Biochemist: Which surface does this minibinder cover? The target is a YtkA-like domain-containing protein from Chromatiales, with the sequence MSMKQAKWLVATLLILGVLTYLWGRAPSKISTDVPVSGALTQVKAPDDCSLKGEGCTVSIDELGAFRVTMPETVVPLEKFAFTVAPQGEVARSVGAIRVDFEMVGMDMGINAYRLERLADGQYRATIILPVCTTDRSDWLANLTIHSTEGAYLVRLPFAVDRSRPSGG

The starting binder is QEYIDEDELEFDYEELDKYGIKIYPYYKDGRIYVKIIYEDKDGNELEFEQAYKAKNEKLPKKEFDNLKEWSNEVLDYLIELKNQ

Structure prediction before any mutation:
């Protein structure tokens, strides 16, 4: 083995060692943020979906199943709990869960919440809906589930009960 | 038809700030909004926003009263949360 070959081999090993060291110490700056306004995969709600009572189970093939519930009676200006419960083996891929509420056929702005993940794995937010100036009672809960597999949107209809007159 | 400016929504901004509550009445795109932001003791942020359609940058009395009532219900809830 010639002296020139030995020097070349030593230099090569040192360069590889430095590159390996730098590679192993490089900060991991890969963003884990899900795009805010990227493509959302829309998921169809079950045909007989009812959020009230035992709730509505939404199935997302990549994530699993989620039970979505609210109280039997939902009245504007009265706080209520909105709950999303993963069913079975789901939780690890799920990140943030958000909901926004809109009245069908009315542009009233934003009524939006980030659900808090509870110790038992359920997601929950306390909701206060506004009073609308129409007699309509039909609303949509626009549920967005963010995950490592992507973001998923499902639109869930529900009815709001009429509030009692405040002066009566 | 009486029409009311959002400036007549009177909030005690200094007192609410002590609870970690910020409230922003504003006009945008033909609507008057109230936006309420709360930061809890764990650093979680809650956001509430409501709007009604405006005319000449003012609300009809019914919509103004509804927006005020909604705002007060949210504020009462957030003050209750802070006191827990």
């Amino acid at each position: 083995m010639s002296m020139k070959q030995a020097k070349w081999l030593v230099a090569t090993l040192l360069i590889l060692g430095v590159l390996t060291y730098l590679w192993g110490r490089a900060p991991s700056k890969i963003s884990t943020d899900v795009p805010v306004s990227g493509a959302l995969t829309q998921v169809k709600a079950p045909d007989d979906c009812s959020l009230k009572g035992e709730g509505c189970t939404v199935s997302i093939d990549e994530l699993g199943a989620f039970r979505v519930t609210m109280p039997e009676t939902v009245v504007p200006l009265e706080k209520f709990a909105f709950t999303v419960a993963p069913q079975g083996e789901v939780a690890r891929s799920v990140g943030a869960i958000r909901v926004d509420f809109e009245m069908v056929g009315m542009d009233m702005g934003i009524n939006a919440y980030r659900l808090e993940r509870l110790a038992d794995g359920q997601y929950r937010a306390t909701i206060i809906l506004p009073v609308c100036t129409t007699d309509r009672s039909d609303w949509l809960a626009n549920l967005t589930i963010h995950s490592t597999e992507g973001a998923y949107l499902v639109r869930l209809p529900f009815a709001v009960d009429r509030s009692r007159p405040s002066g009566g | 038809q009486e029409y009311i400016d959002e400036d007549e929504l009177e909030f005690d901004y200094e007192e609410l700030d002590k609870y970690g509550i910020k409230i922003y009445p504003y006009y945008k795109d033909g609507r008057i909004y109230v936006k309420i932001i709360y930061e809890d003791k764990d650093g979680n942020e809650l956001e509430f926003e409501q709007a009604y359609k405006a005319k000449n940058e003012k609300l009809p009395k019914k919509e103004f009263d509804n927006l005020k009532e909604w705002s007060n219900e949210v504020l009462d809830y957030l003050i209750e949360l802070k006191n827990q």

Structural biologist: Mostly loops: L77 and K79, the stretch from M106 to A112, and another from I128 to T133, with Y113 and T126 on adjoining strands. The binder meets them with strands 3 and 4 and helix 2. All structures and binding outcomes here are computational estimates, and none has been measured.

Biochemist: With the starting binder as the current lead, how does a mutant with A to V at position 51 and E to I at position 69 rank?

Structural biologist: Below it in predicted binding. The binder's A51, on strand 4, only grazes target M108, while E69, on helix 2, rests against target L77. Both replacements branch close to the backbone and may fit awkwardly, but the mutant has no reliable pose to check.

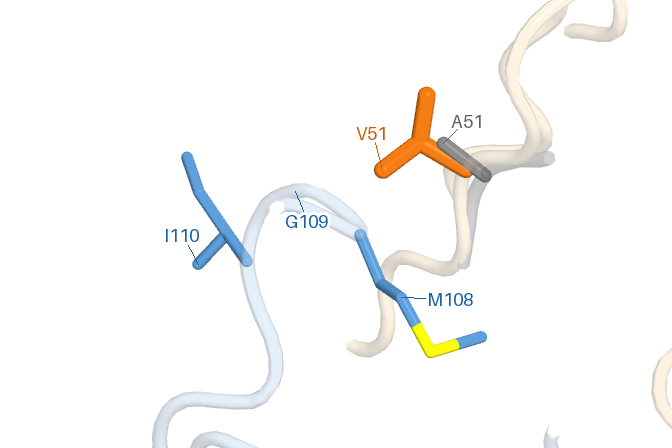
A to V at position 51, overlaid on the lead's pose near target M108, G109 and I110, with the old side chain gray, the new orange and target residues blue. In every panel, a dashed line is a polar contact in that particular model; the text counts only contacts that most of the models share.

Biochemist: What do R to H at position 31 and V to L at position 74 do to recognition?

Structural biologist: Predicted recognition suffers, and the pose shifts. On strand 3, R31 forms a salt bridge with target D107, which the shorter, mostly neutral histidine hardly reaches. On helix 2, leucine lies against target I128 as valine does. I suspect the lost bridge, though neither mutation is isolated.

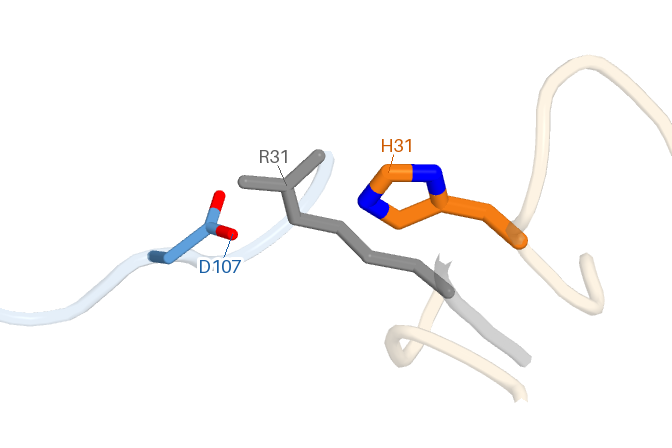
R to H at position 31, with target D107.

Biochemist: With E to D at position 73 and Y to F at position 77, is binding tighter or looser?

Structural biologist: Far looser, by prediction, with no dependable pose. On helix 2, E73 contacts target L77, and the binder's Y77 covers target K79, T126 and I128, hydrogen bonding to T126. Phenylalanine lacks the hydroxyl, and aspartate is shorter and less comfortable in a helix; either could matter.

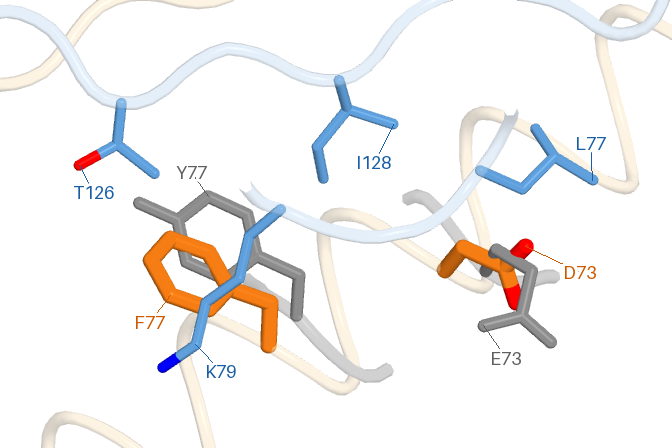
Y to F at position 77 and E to D at position 73, with target L77, K79, T126 and I128.

Biochemist: True or false: Q to L at position 50 with E to W at position 73 weakens binding.

Structural biologist: True, and the predicted drop is large. Q50, on strand 4, sits against target P130. Leucine gives up its polar amide, while tryptophan may crowd target L77. The mutant's placement is too uncertain to tell.

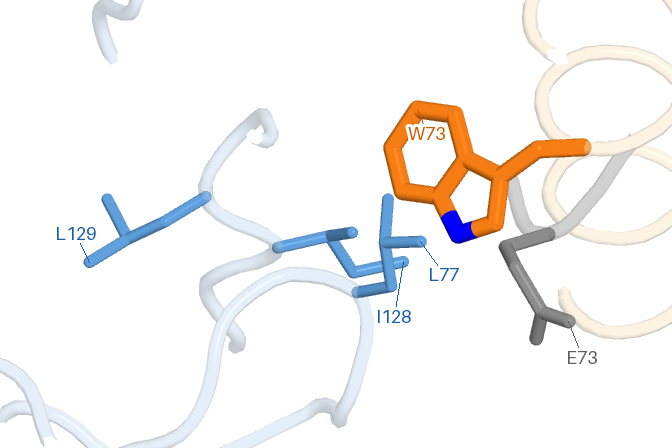
E to W at position 73, overlaid on the lead's pose near target L77, I128 and L129.

Biochemist: Where do E to D at position 69 and Y to N at position 77 rank?

Structural biologist: Far below the current lead in the predictions, without a credible pose. Both shorten helix 2 side chains: aspartate has less reach toward target L77, and asparagine probably cannot replace a ring spanning target K79, T126 and I128.

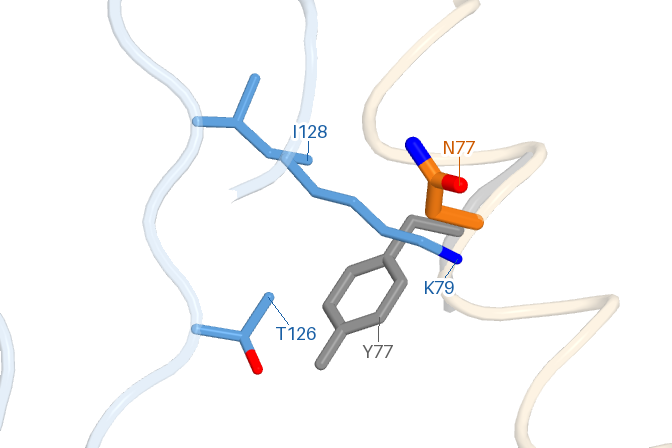
Y to N at position 77, overlaid on the lead's pose near target K79, T126 and I128.

Biochemist: How is recognition affected by Y to I at position 52 and W to D at position 70?

Structural biologist: It is predicted to suffer badly. Y52, on strand 4, contacts target M108 and T133 and hydrogen bonds to the V131 backbone. W70, on helix 2, lies against target L77 and P130. No clear pose emerges, plausibly because both rings go and a charge faces nonpolar surface.

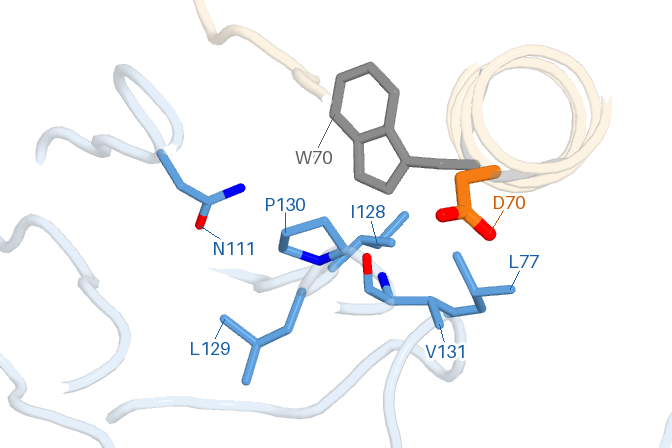
W to D at position 70, overlaid on the lead's pose near target L77, N111 and I128 through V131.

Biochemist: Tighter or looser with A to F at position 51 and V to F at position 74?

Structural biologist: Looser, as modelled. The small originals sit by target M108 and I128, respectively. Phenylalanines may be too bulky there, though the mutant settles into no trustworthy arrangement.

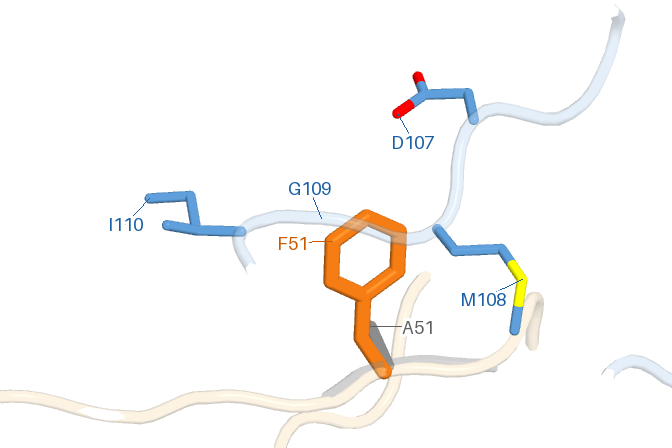
A to F at position 51, overlaid on the lead's pose near target D107 through I110.

Biochemist: True or false: R to F at position 31 with Y to R at position 77 loosens binding.

Structural biologist: True; predicted binding falls sharply and the pose becomes uncertain. Phenylalanine cannot form a salt bridge with target D107, and arginine replaces the ring beside target K79 with a like charge. Either could be responsible.

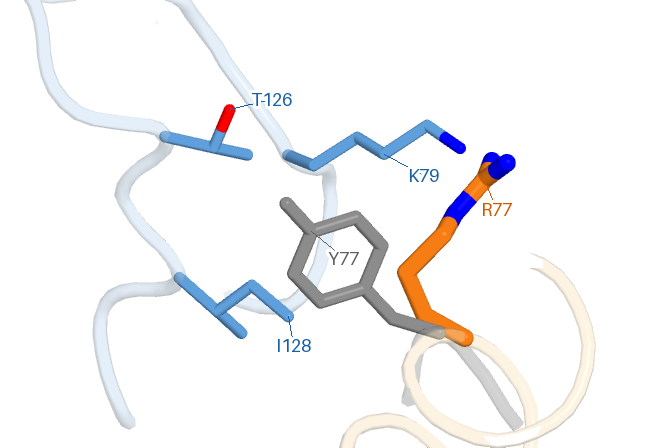
Y to R at position 77, overlaid on the lead's pose near target K79, T126 and I128.

Biochemist: How do E to K at position 39 and N to K at position 56 rank?

Structural biologist: Above the reference in predicted binding, so this mutant becomes the current lead. Neither position, on strand 3 and in a loop respectively, keeps a stable target contact before or after. The pose shifts, and binder W70 leaves target L77. The acidic binder becomes less negative, but the contacts do not explain the gain.

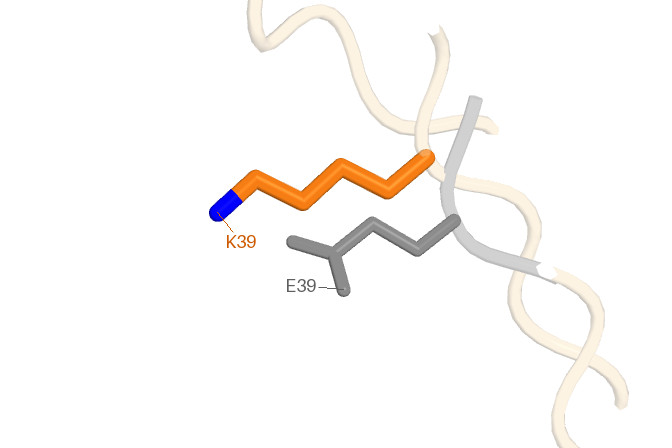
E to K at position 39, with no target residue near enough to draw.

Biochemist: What happens to recognition with K to R at position 62 and E to D at position 73?

Structural biologist: It declines in the prediction. On helix 2, arginine contacts target T133 just as lysine does. E73 now reaches target L77 and I128, whereas aspartate keeps only L77. Binder W70 regains L77, and binder E80 loses its salt bridge to target K79. Aspartate may suit this helix poorly, but it is not tested alone.

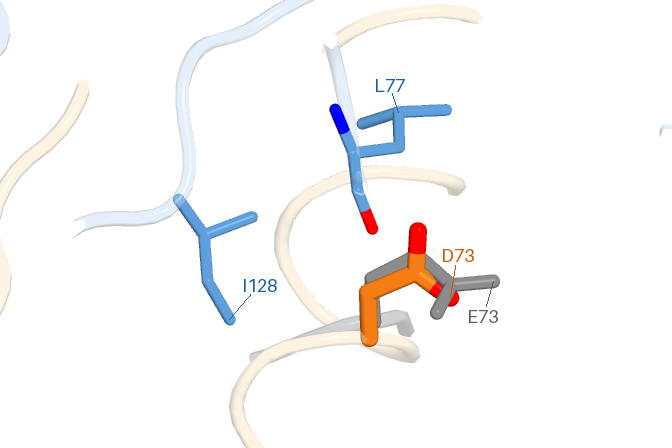
E to D at position 73, with target L77 and I128.

Biochemist: Do Q to F at position 50 and W to Y at position 70 tighten or loosen binding?

Structural biologist: They are predicted to loosen it greatly, leaving no convincing pose. In the current lead, Q50 hydrogen bonds to target N111 and the M108 backbone. W70 covers target I128 and P130 and hydrogen bonds to the I128 backbone. Phenylalanine has no polar side-chain group, and tyrosine probably cannot reproduce tryptophan's geometry.

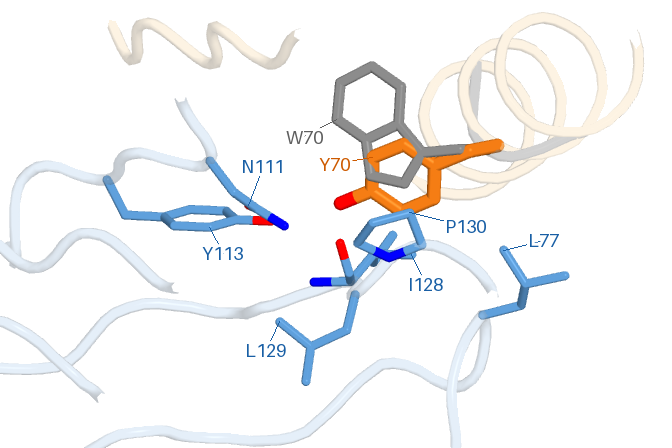
W to Y at position 70, overlaid on the lead's pose near target L77, N111, Y113 and I128 through P130.

Biochemist: True or false: binding weakens with E to P at position 47, E to N at position 63 and E to W at position 80.

Structural biologist: True, by a wide predicted margin, and the pose is unresolved. E47, on strand 4, skims target A112 and Y113. On helix 2, E63 brushes target T133 and E80 pairs with target K79. Proline may distort the strand and tryptophan cannot keep the salt bridge, but their effects are inseparable.

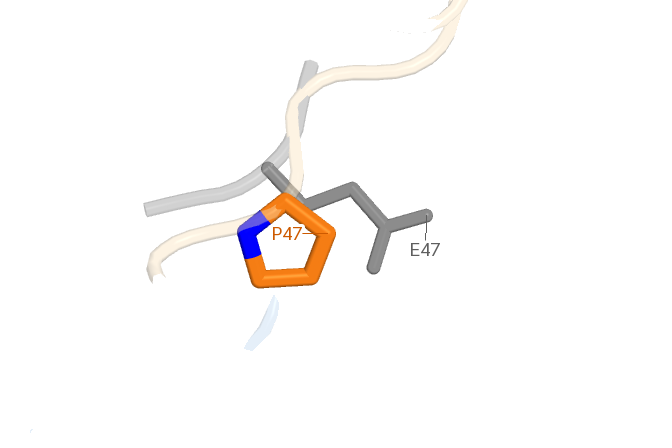
E to P at position 47, overlaid on the lead's pose, with no target residue close enough to show.

Biochemist: Where would you rank E to Q at position 49, E to Q at position 69 and E to A at position 73?

Structural biologist: Higher in predicted binding; all three carry into the current lead. Position 49, on strand 4, goes from grazing target I110, N111 and A112 to a backbone-to-backbone hydrogen bond with A112. Q69 and A73 still contact target L77, though position 73 loses I128. Neutral residues of modest size may suit that leucine. Binder Y77's hydrogen bond to target T126 and the E80 salt bridge both disappear, so neither seems essential.

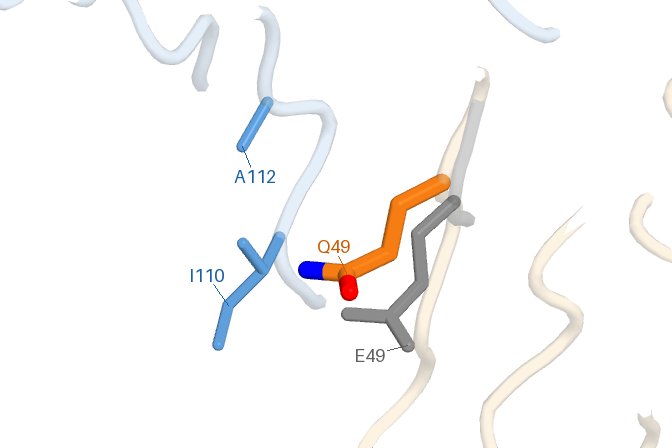
E to Q at position 49, with target I110 and A112.

Biochemist: And recognition with E to D at position 45 and E to R at position 63?

Structural biologist: Much poorer, the prediction says, with a different pose. Neither the strand 4 position nor the helix 2 position holds a lasting target contact in the current lead or the mutant, so contacts offer no explanation.

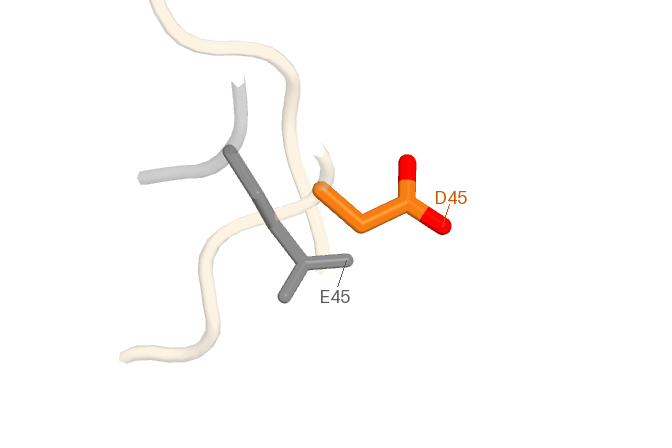
E to D at position 45, with the old binder overlaid on the new pose and no target residue within drawing range.

Biochemist: Tighter or looser with Y to F at position 33 and N to I at position 66?

Structural biologist: Neither; predicted binding is about equal, and the current lead stays. On strand 3, either ring meets target I110. On helix 2, isoleucine trades asparagine's hydrogen bond to the target V131 backbone for nonpolar contact with that residue. Binder Q50 gains a hydrogen bond to the target I110 backbone, so the changes may offset each other.

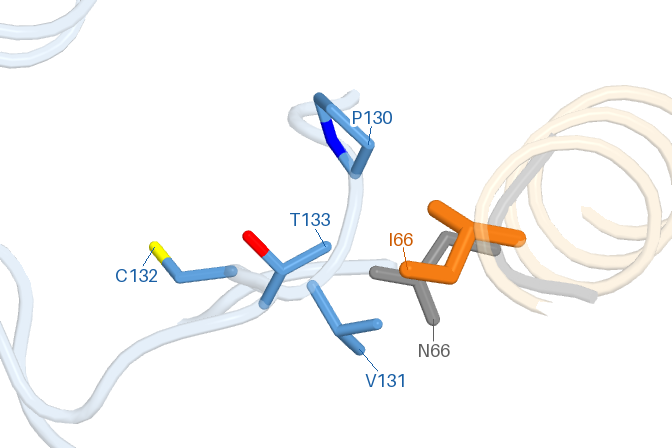
N to I at position 66, with target P130, V131, C132 and T133.

Biochemist: True or false: E to F at position 6 with Q to P at position 49 weakens binding.

Structural biologist: False; predicted binding is tighter, and both are kept. Loop position 6 has no persistent target contact either way. P49 replaces the bond to target A112 with a backbone hydrogen bond to N111, and nestles against N111 and Y113. Binder Q50's backbone also bonds to N111, A51 meets N111, and R31 moves from target I110 to G109. Binder Y33 leaves I110, and F48 leaves Y113. Proline may shape the strand to fit this loop, though F6 could contribute indirectly.

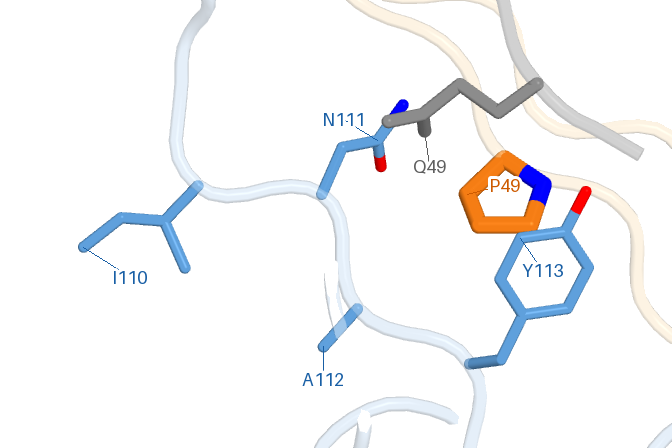
Q to P at position 49, with target I110, N111, A112 and Y113.

Biochemist: Which design is best overall?

Structural biologist: That mutant, carrying F6, K39, P49, K56, Q69 and A73. Its predicted binding is far better than the starting binder's, and its modelled interface is confident. Its sequence is QEYIDFDELEFDYEELDKYGIKIYPYYKDGRIYVKIIYKDKDGNELEFPQAYKAKKEKLPKKEFDNLKQWSNAVLDYLIELKNQ

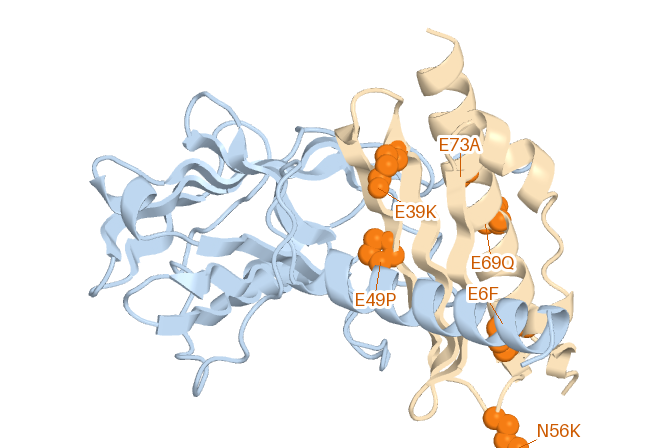
The whole final complex, with the target pale blue, the binder pale orange and side chains differing from the start as orange spheres.

Biochemist: So what does this target want from a binder?

Structural biologist: The predictions favor nonpolar cover over the target's I128 to P130 stretch, supplied by the binder's aromatic F48, W70 and Y77 and compact V74. Around that, they favor binder R31 pairing with target D107, the backbones of P49 and Q50 bonding to target N111, Y52 against target M106, and neutral Q69 and A73 beside target L77. Binder K62, E63 and N66 meet target T133, and position 66 appears to tolerate isoleucine.

They disfavor mutants that replace R31, Q50, W70 or Y77, enlarge A51 or V74, or put aspartate at 69 or 73 or tryptophan at 73. Since every mutant combines mutations, these preferences remain inferences about individual positions.